User: What surface does this binder cover? It is a 67-residue minibinder against a DUF6933 domain-containing protein from Blautia.

Target: MEIGATKAVQNRLKTTKIEESNGASLVFCWDTHLTKIKGRNVLFIVNASNRYTIAMTDIEPRNWNCYAMYISRVIYGMMQEMGYSEDQIGQYFKMSGDTIVTKTHGKKAVGGINRMVMDTQYFDKKLEKETKYQWELSEYLNRDICKPEGFDAYGYPSELFKLDMERLGIATKRKPVGEILCN

Starting binder: MESKREQIMELLKEINPEGRNEKVESLSDEEFLNVVKFGLEYDYERYKEIIGEPKVKKMIELYRALQ

Predicted starting complex, target first:
């Protein structure tokens, strides 16, 4: 798995080696950015293929010091909440290969992060104080229509992530209800 | 297209009142139909829960008429 770090994230990483990209498939690339949202530091974790977004607050020093492990655990927890089995999550991480921290995965990936950051201004609720994982903000962002780099057509990140899991052969391909709609 | 697209757009606004509806409204007809198709194919159960099955069936009829 390749964890891309913007300059803002790199400034928080003290001992983490920033490695060169291995050319991993975009579905295994997550670009990360730190910025202030509503007076709080928010870490955005954005998939380079499907733009699935995780918003985290209150990143502790131990998490910065073990950044690759921290991001991997956050993604694991997200996939559990989406209803994937331990076997399915294990397949995803096995296919992703060794986890490294890299620079970001190009202009389209950075543009995707910037759009997600900007879109937080339309989220009318306060950030959750009792949790680090900002589920409501993340869900709001993941339902906005987009055309991310891994796809040829519009969709939204929550469903495009599921389509990537189907394309990887980890999840069973759904028979779209719209098959009834289109001949 | 204009009247049927507008009817679909009103249904999408009922589904996503807090969403970026201006973004969807600004799309080309081809891109708009792609977004509608995506929602009907992959988000059908949520659409049905929010606006009810009769309105989803109406959206399907409008979509088919625009193809």
């Amino acid at each position: 798995m390749e964890i891309g770090a913007t300059k803002a994230v790199q400034n928080r990483l003290k001992t983490t080696k920033i490695e060169e990209s291995n050319g991993a498939s975009l579905v295994f690339c997550w670009d990360t950015h730190l910025t202030k949202i509503k007076g709080r530091n928010v870490l955005f974790i954005v998939n380079a293929s499907n733009r699935y977004t995780i918003a985290m607050t209150d990143i502790e020093p131990r998490n910065w010091n073990c950044y690759a492990m921290y991001i991997s655990r956050v993604i694991y927890g997200m996939m559990q909440e989406m209803g994937y089995s331990e076997d399915q999550i294990g397949q995803y991480f096995k296919m992703s290969g060794d986890t490294i921290v890299t620079k970001t995965h190009g202009k389209k990936a950075v543009g995707g992060i910037n759009r997600m950051v900007m879109d937080t201004q339309y989220f009318d609720k306060k950030l959750e104080k009792e949790t680090k994982y900002q589920w409501e903000l993340s869900e709001y962002l993941n339902r906005d229509i987009c055309k991310p780099e891994g796809f040829d057509a519009y969709g939204y990140p929550s469903e495009l992530f599921k389509l990537d899991m189907e394309r990887l052969g980890i999840a069973t391909k759904r028979k779209p209800v719209g098959e009834i709609l289109c001949n | 297209m204009e009247s049927k697209r507008e009817q679909i757009m009103e249904l999408l606004k009922e589904i996503n009142p807090e969403g970026r509806n201006e973004k969807v409204e600004s799309l080309s007809d081809e891109e708009f139909l792609n977004v509608v198709k995506f929602g009907l194919e992959y988000d059908y159960e949520r659409y049905k829960e929010i606006i009810g099955e009769p309105k989803v069936k109406k959206m399907i009829e409008l979509y088919r008429a625009l193809q």

Model: It covers helices and loops toward the target's C-terminus, where aromatic and aliphatic side chains such as Y154, Y156 and L181 lie among charged ones such as D144, E159 and R174. All structures and binding effects here are computed, with nothing measured in a lab.

User: What does E18I+E41R+Y47E do to the starting binder?

Model: It is predicted to bind more weakly. Binder loop residue 18 loses its backbone hydrogen bond to target Y140, and in helix 3, position 47 loses a faint touch on Y156. Arginine at 41 still meets P176 but gives up G178 and the backbone bond with V177. These lost bonds may explain the result.

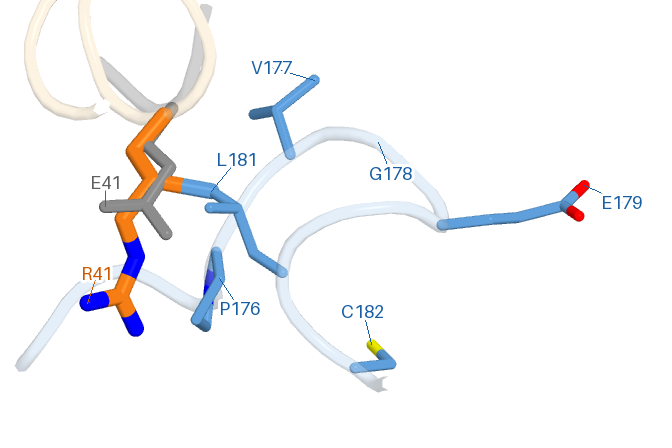
E41R near target P176, V177 and G178, with the old side chain gray, the new one orange and target residues blue. The close-ups each come from a single predicted structure, whose polar contacts are dashed; the text follows the consensus of the predictions, so the two can differ.

User: And N34S+V35F+R46K?

Model: A large predicted loss, with no reliable placement of the binder. All are in helix 3, where N34 hydrogen-bonds to the backbone of target Y154, V35 fits against I145 and Y154, and R46 lies against R143. Phenylalanine may be too bulky at 35, though the changes cannot be separated.

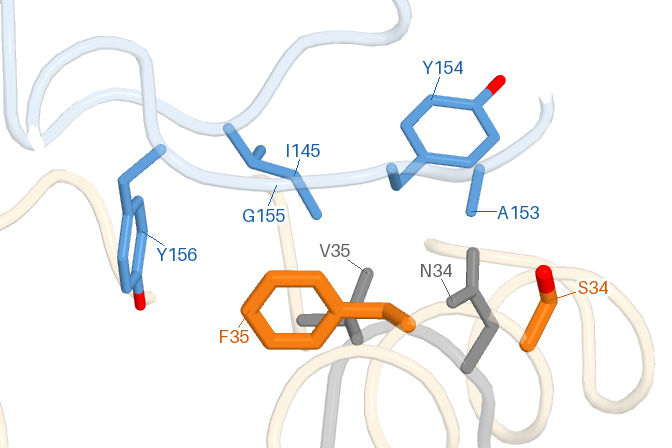
V35F and N34S beside target I145, A153 and Y154.

User: What about R20F+Y44M+Y63D?

Model: This is a far poorer predicted binder, and its position is uncertain. Phenylalanine cannot keep the salt bridge from the binder's loop residue R20 to target D119. The tyrosines that touch target V177 and C182 also go.

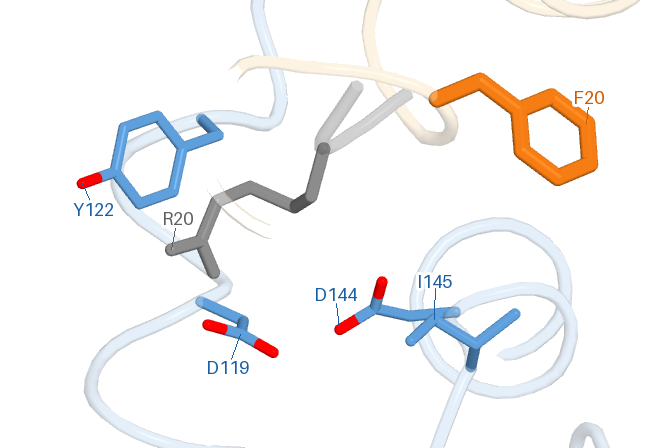
R20F, overlaid on the earlier pose, near target D119, Y122 and D144.

User: How does N34V+K37L+E41F fare?

Model: The predicted effect is strongly negative, and no trustworthy complex emerges. Helix 3 turns greasier where it met target Y154, C182 and P176. Losing the hydrogen-bonding side chain at 34 could contribute.

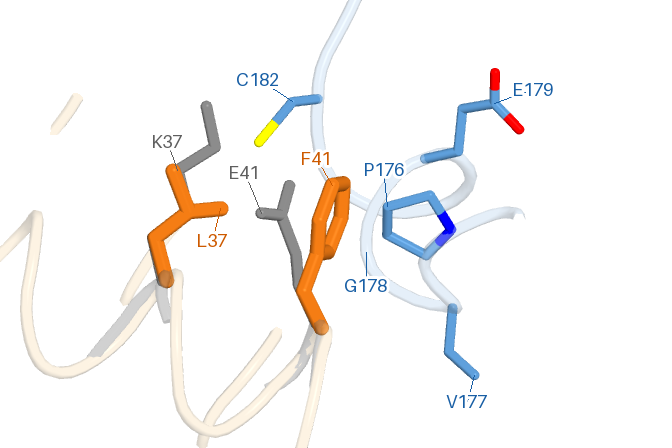
E41F and K37L, overlaid on the earlier pose, near target P176, V177 and C182.

User: What happens with R20F+Y42S+D43W?

Model: It is predicted to bind much more weakly, with no settled pose. Binder Y42 spans target E159, L163, R174 and P176, which serine is too small to do. Meanwhile, a large ring replaces D43, the hydrogen-bond partner of target Y156, and R20's charge disappears.

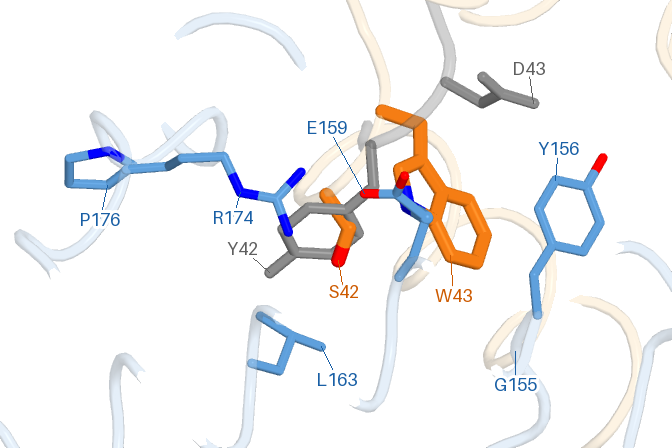
D43W and Y42S near target Y156, E159 and L163.

User: And R20Q+Y47R+R64K?

Model: The predicted loss is large, and the new contacts cannot be read with confidence. Neutral glutamine cannot form a salt bridge with target D119. In binder helix 4, lysine replaces an arginine that bonds to the backbone of target I180 and L181, while Y47 was only marginally involved.

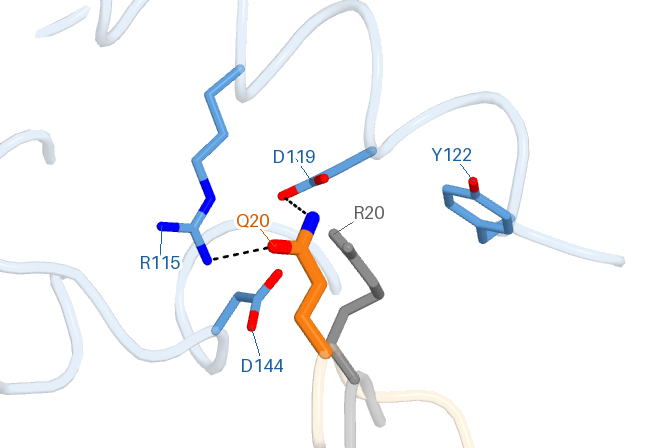
R20Q near target R115, D119 and Y122.

User: What does L40Y+Y42E+D43L give?

Model: A much poorer predicted binder that finds no dependable position. Binder L40 rested on target L181, and D43 bonded to Y156. Glutamate at 42 would swap a broad ring for a negative charge near target E159, plausibly a mismatch. The starting design remains the best so far.

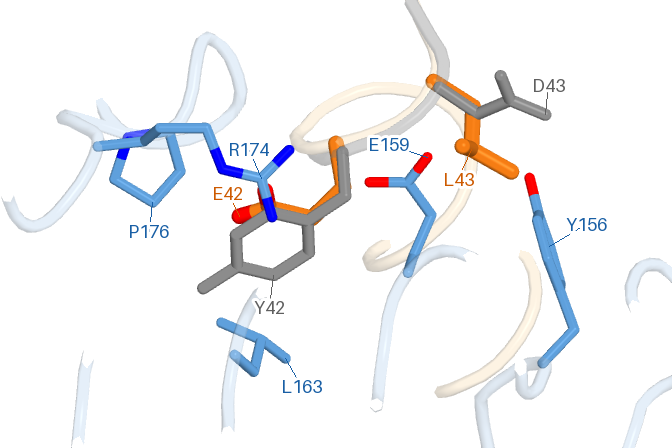
Y42E and D43L, overlaid on the earlier pose, near target Y156, E159 and L163.

User: What about S3T+E18Y?

Model: The predicted effect is negative. Binder residue 3 stays off the target, and tyrosine at 18 keeps the backbone bond to target Y140 while adding packing there. However, binder R20 leaves Y122, and K23 loses its salt bridge to D144 and hydrogen bond to I145, which may outweigh that addition.

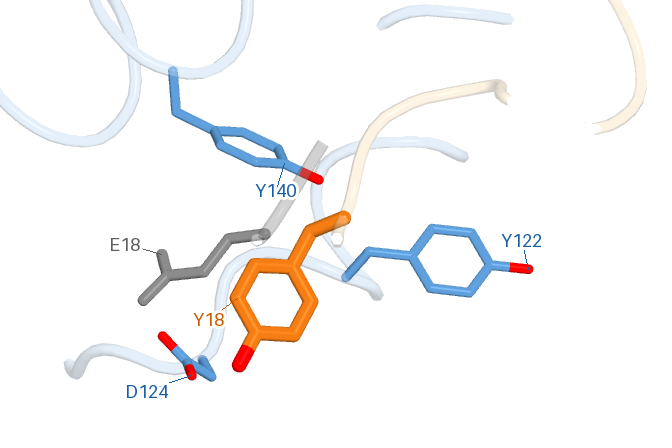
E18Y near target Y122, D124 and Y140.

User: And K23L+K37S?

Model: It is predicted to bind more weakly. Leucine in binder helix 2 still touches target I145 but cannot make lysine's polar bonds, and serine at 37 leaves C182 and just grazes V177. The binder shifts, forming backbone bonds with R143 and E159 but losing the R20 salt bridge and N34's bond to Y154.

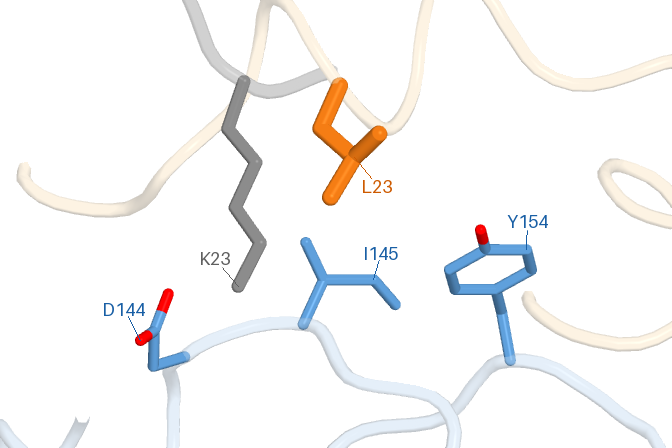
K23L beside target D144, I145 and Y154.

User: How does F38I+D43S+E45D do?

Model: It brings a large predicted gain and becomes the best design so far. In helix 3, isoleucine at 38 meets target L163, whereas phenylalanine lay across G155, Y156, E159 and L160. Serine at 43 hydrogen-bonds to target E159, where aspartate had set one negative charge beside another. Residue 45 makes no steady contact.

The binder moves, bringing its V35 onto Y156 and its Y42 into a backbone bond with K162, although K23's polar bonds are lost. Relief of repulsion and a better fit are likely reasons, but no change is isolated.

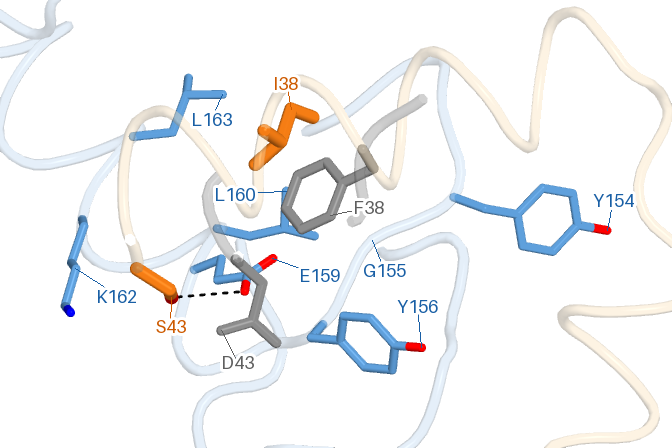
F38I and D43S near target Y156, E159 and L163.

User: On that design, what does L27G+E31A+K37Y do?

Model: It is predicted to bind far more weakly, with no convincing pose. Binder L27, in a loop, and E31, in helix 3, both rest on target Y154. Shrinking them probably uncovers that ring, and removing K37's charge from beside target R174 does not compensate.

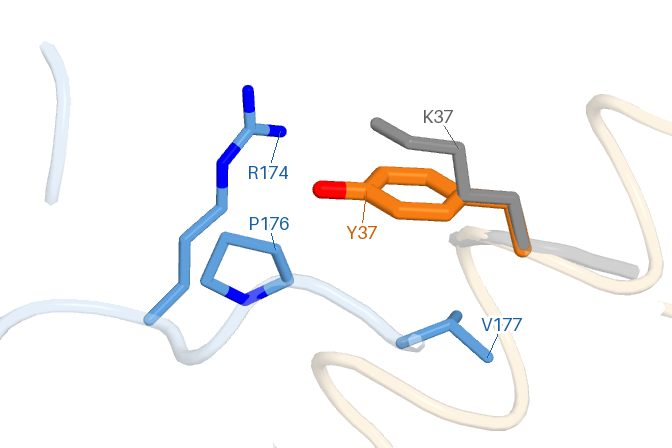
K37Y, overlaid on the earlier pose, near target R174, P176 and V177.

User: And E2L+E22D?

Model: This is a better predicted binder, so both changes are kept. Neither position, in the opening loop or helix 2, steadily touches the target before or after. Binder R20 loses its salt bridge to D119 and R46 its packing against R143, so the contacts do not explain the result.

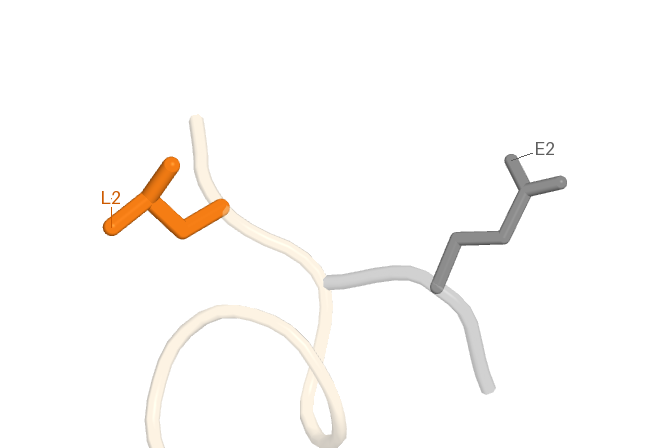
E2L, with the old binder overlaid on the new pose and no target residue close enough to draw.

User: What about G19Q+N21H+R64K?

Model: It is predicted to bind more tightly, and all three changes carry forward. Glycine in the binder's loop had no lasting contact, whereas glutamine lies against target Y140 and R143 and hydrogen-bonds to their backbones. Binder E18 also gains a salt bridge with K125. Residue 21 stays off the target, and lysine at 64 keeps L181 but drops a bond to G178. Glutamine's reach is the likeliest contributor, though it is not tested alone.

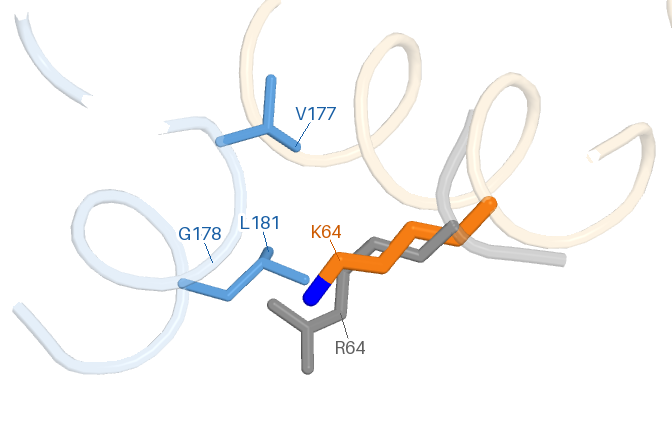
R64K near target V177, G178 and L181.

User: What follows from I15L+K23F+V24L?

Model: A large predicted loss, leaving the pose unresolved. Residue 15, in helix 1, had no steady target contact. Binder K23 and V24 both sit against target I145, with V24 also touching Y156, so bulkier replacements may crowd that patch.

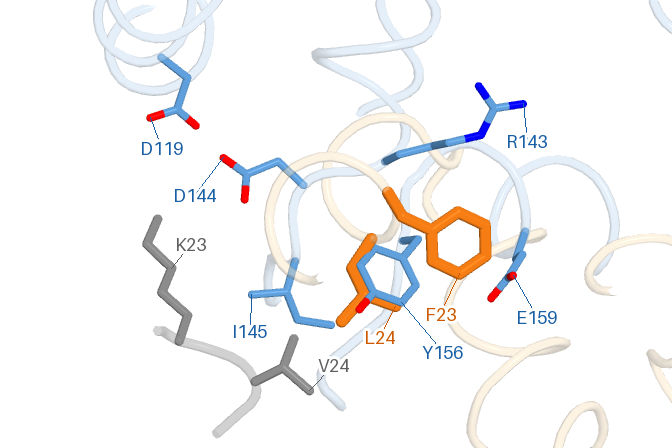
K23F and V24L, overlaid on the earlier pose, near target D144, I145 and Y156.

User: And E31V+E41W?

Model: The predicted effect is strongly negative. Valine at 31 keeps the contact with target Y154. Binder E41, though, had a salt bridge with R174 and hydrogen bonds to the backbone of K175 and V177. Tryptophan loses these and lies against K173, G178 and C182 instead, while helix 4 loses contacts with I180 and V177. That suggests position 41 is the main cause.

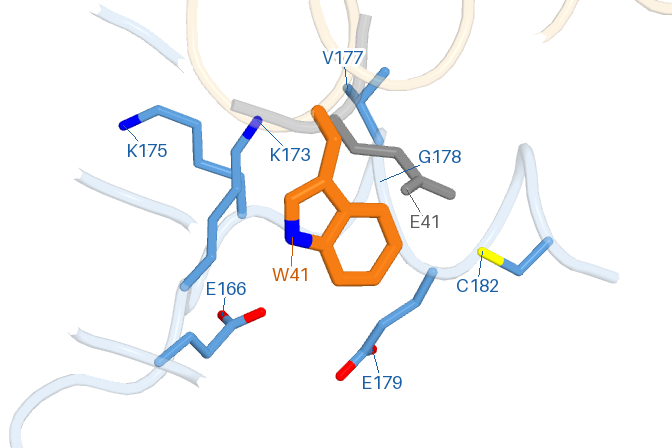
E41W near target K173, G178 and C182.

User: How about K23V+L27V+K64E?

Model: It is a poorer predicted binder. The valines retain target I145 and Y154, and glutamate at 64 trades L181 packing for a bond to G178's backbone. Binder Q19 loses its bond to R143, which may matter, as may the shorter side chains.

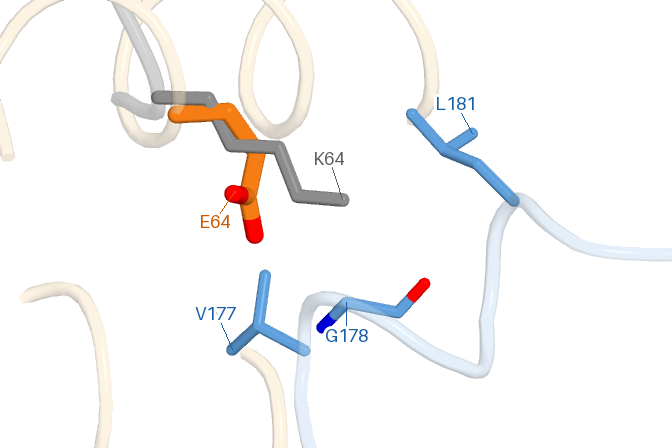
K64E beside target V177, G178 and L181.

User: And R20M+Y42W+Y44L?

Model: This round is a predicted loss. Methionine at 20 leaves target Y122, and leucine at 44 keeps I180 but not K175. Tryptophan at 42 still covers K162 and L163 and reaches T172 and K173, but loses R174 and tyrosine's hydrogen bond to E166. Binder Q19 and Y47 also lose bonds to R143 and E159, so the extra bulk seems a poor trade.

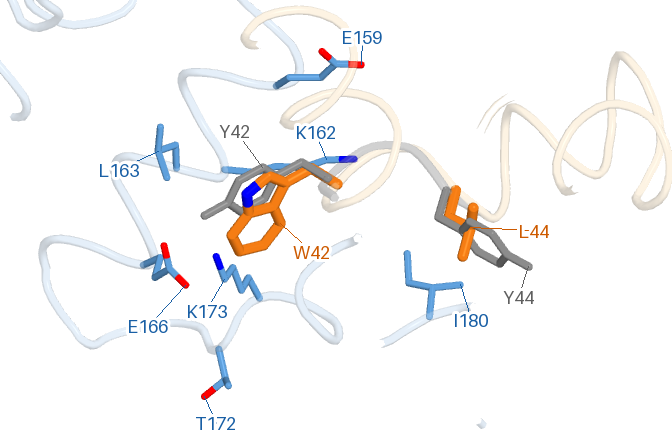
Y42W and Y44L near target K162, L163, E166 and I180.

User: Which design is best overall?

Model: The one carrying E2L+G19Q+N21H+E22D+F38I+D43S+E45D+R64K. It is predicted to bind much more tightly than the start, with a confidently modelled interface.

Final binder: MLSKREQIMELLKEINPEQRHDKVESLSDEEFLNVVKIGLEYSYDRYKEIIGEPKVKKMIELYKALQ

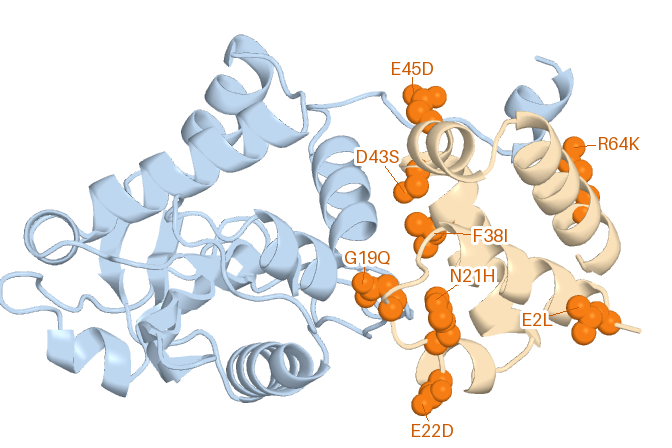
The final complex, with the target pale blue, the binder pale orange and side chains that differ from the start as orange spheres.

User: What does this target want from a binder?

Model: The predictions favor polar anchors along binder helix 3: glutamate at 41 for target R174 and the adjoining backbone, tyrosine at 42 to cover L163 and bond to E166, and a small neutral hydroxyl at 43 for E159. In the binder's loop, they favor glutamine at 19 reaching the backbone of Y140 and R143.

Around these, they favor modest aliphatic side chains at binder positions 24, 27 and 35 against target I145, Y154 and Y156, with isoleucine at 38. Binder Y44, I60, Y63 and K64 cover the stretch from target K175 to L181.

The patterns to avoid are an acid facing target E159, large rings at binder 23, 35 or 41, replacing Y42, and stripping side chains away from target Y154. Because every round combines changes, these single-position preferences remain inferences.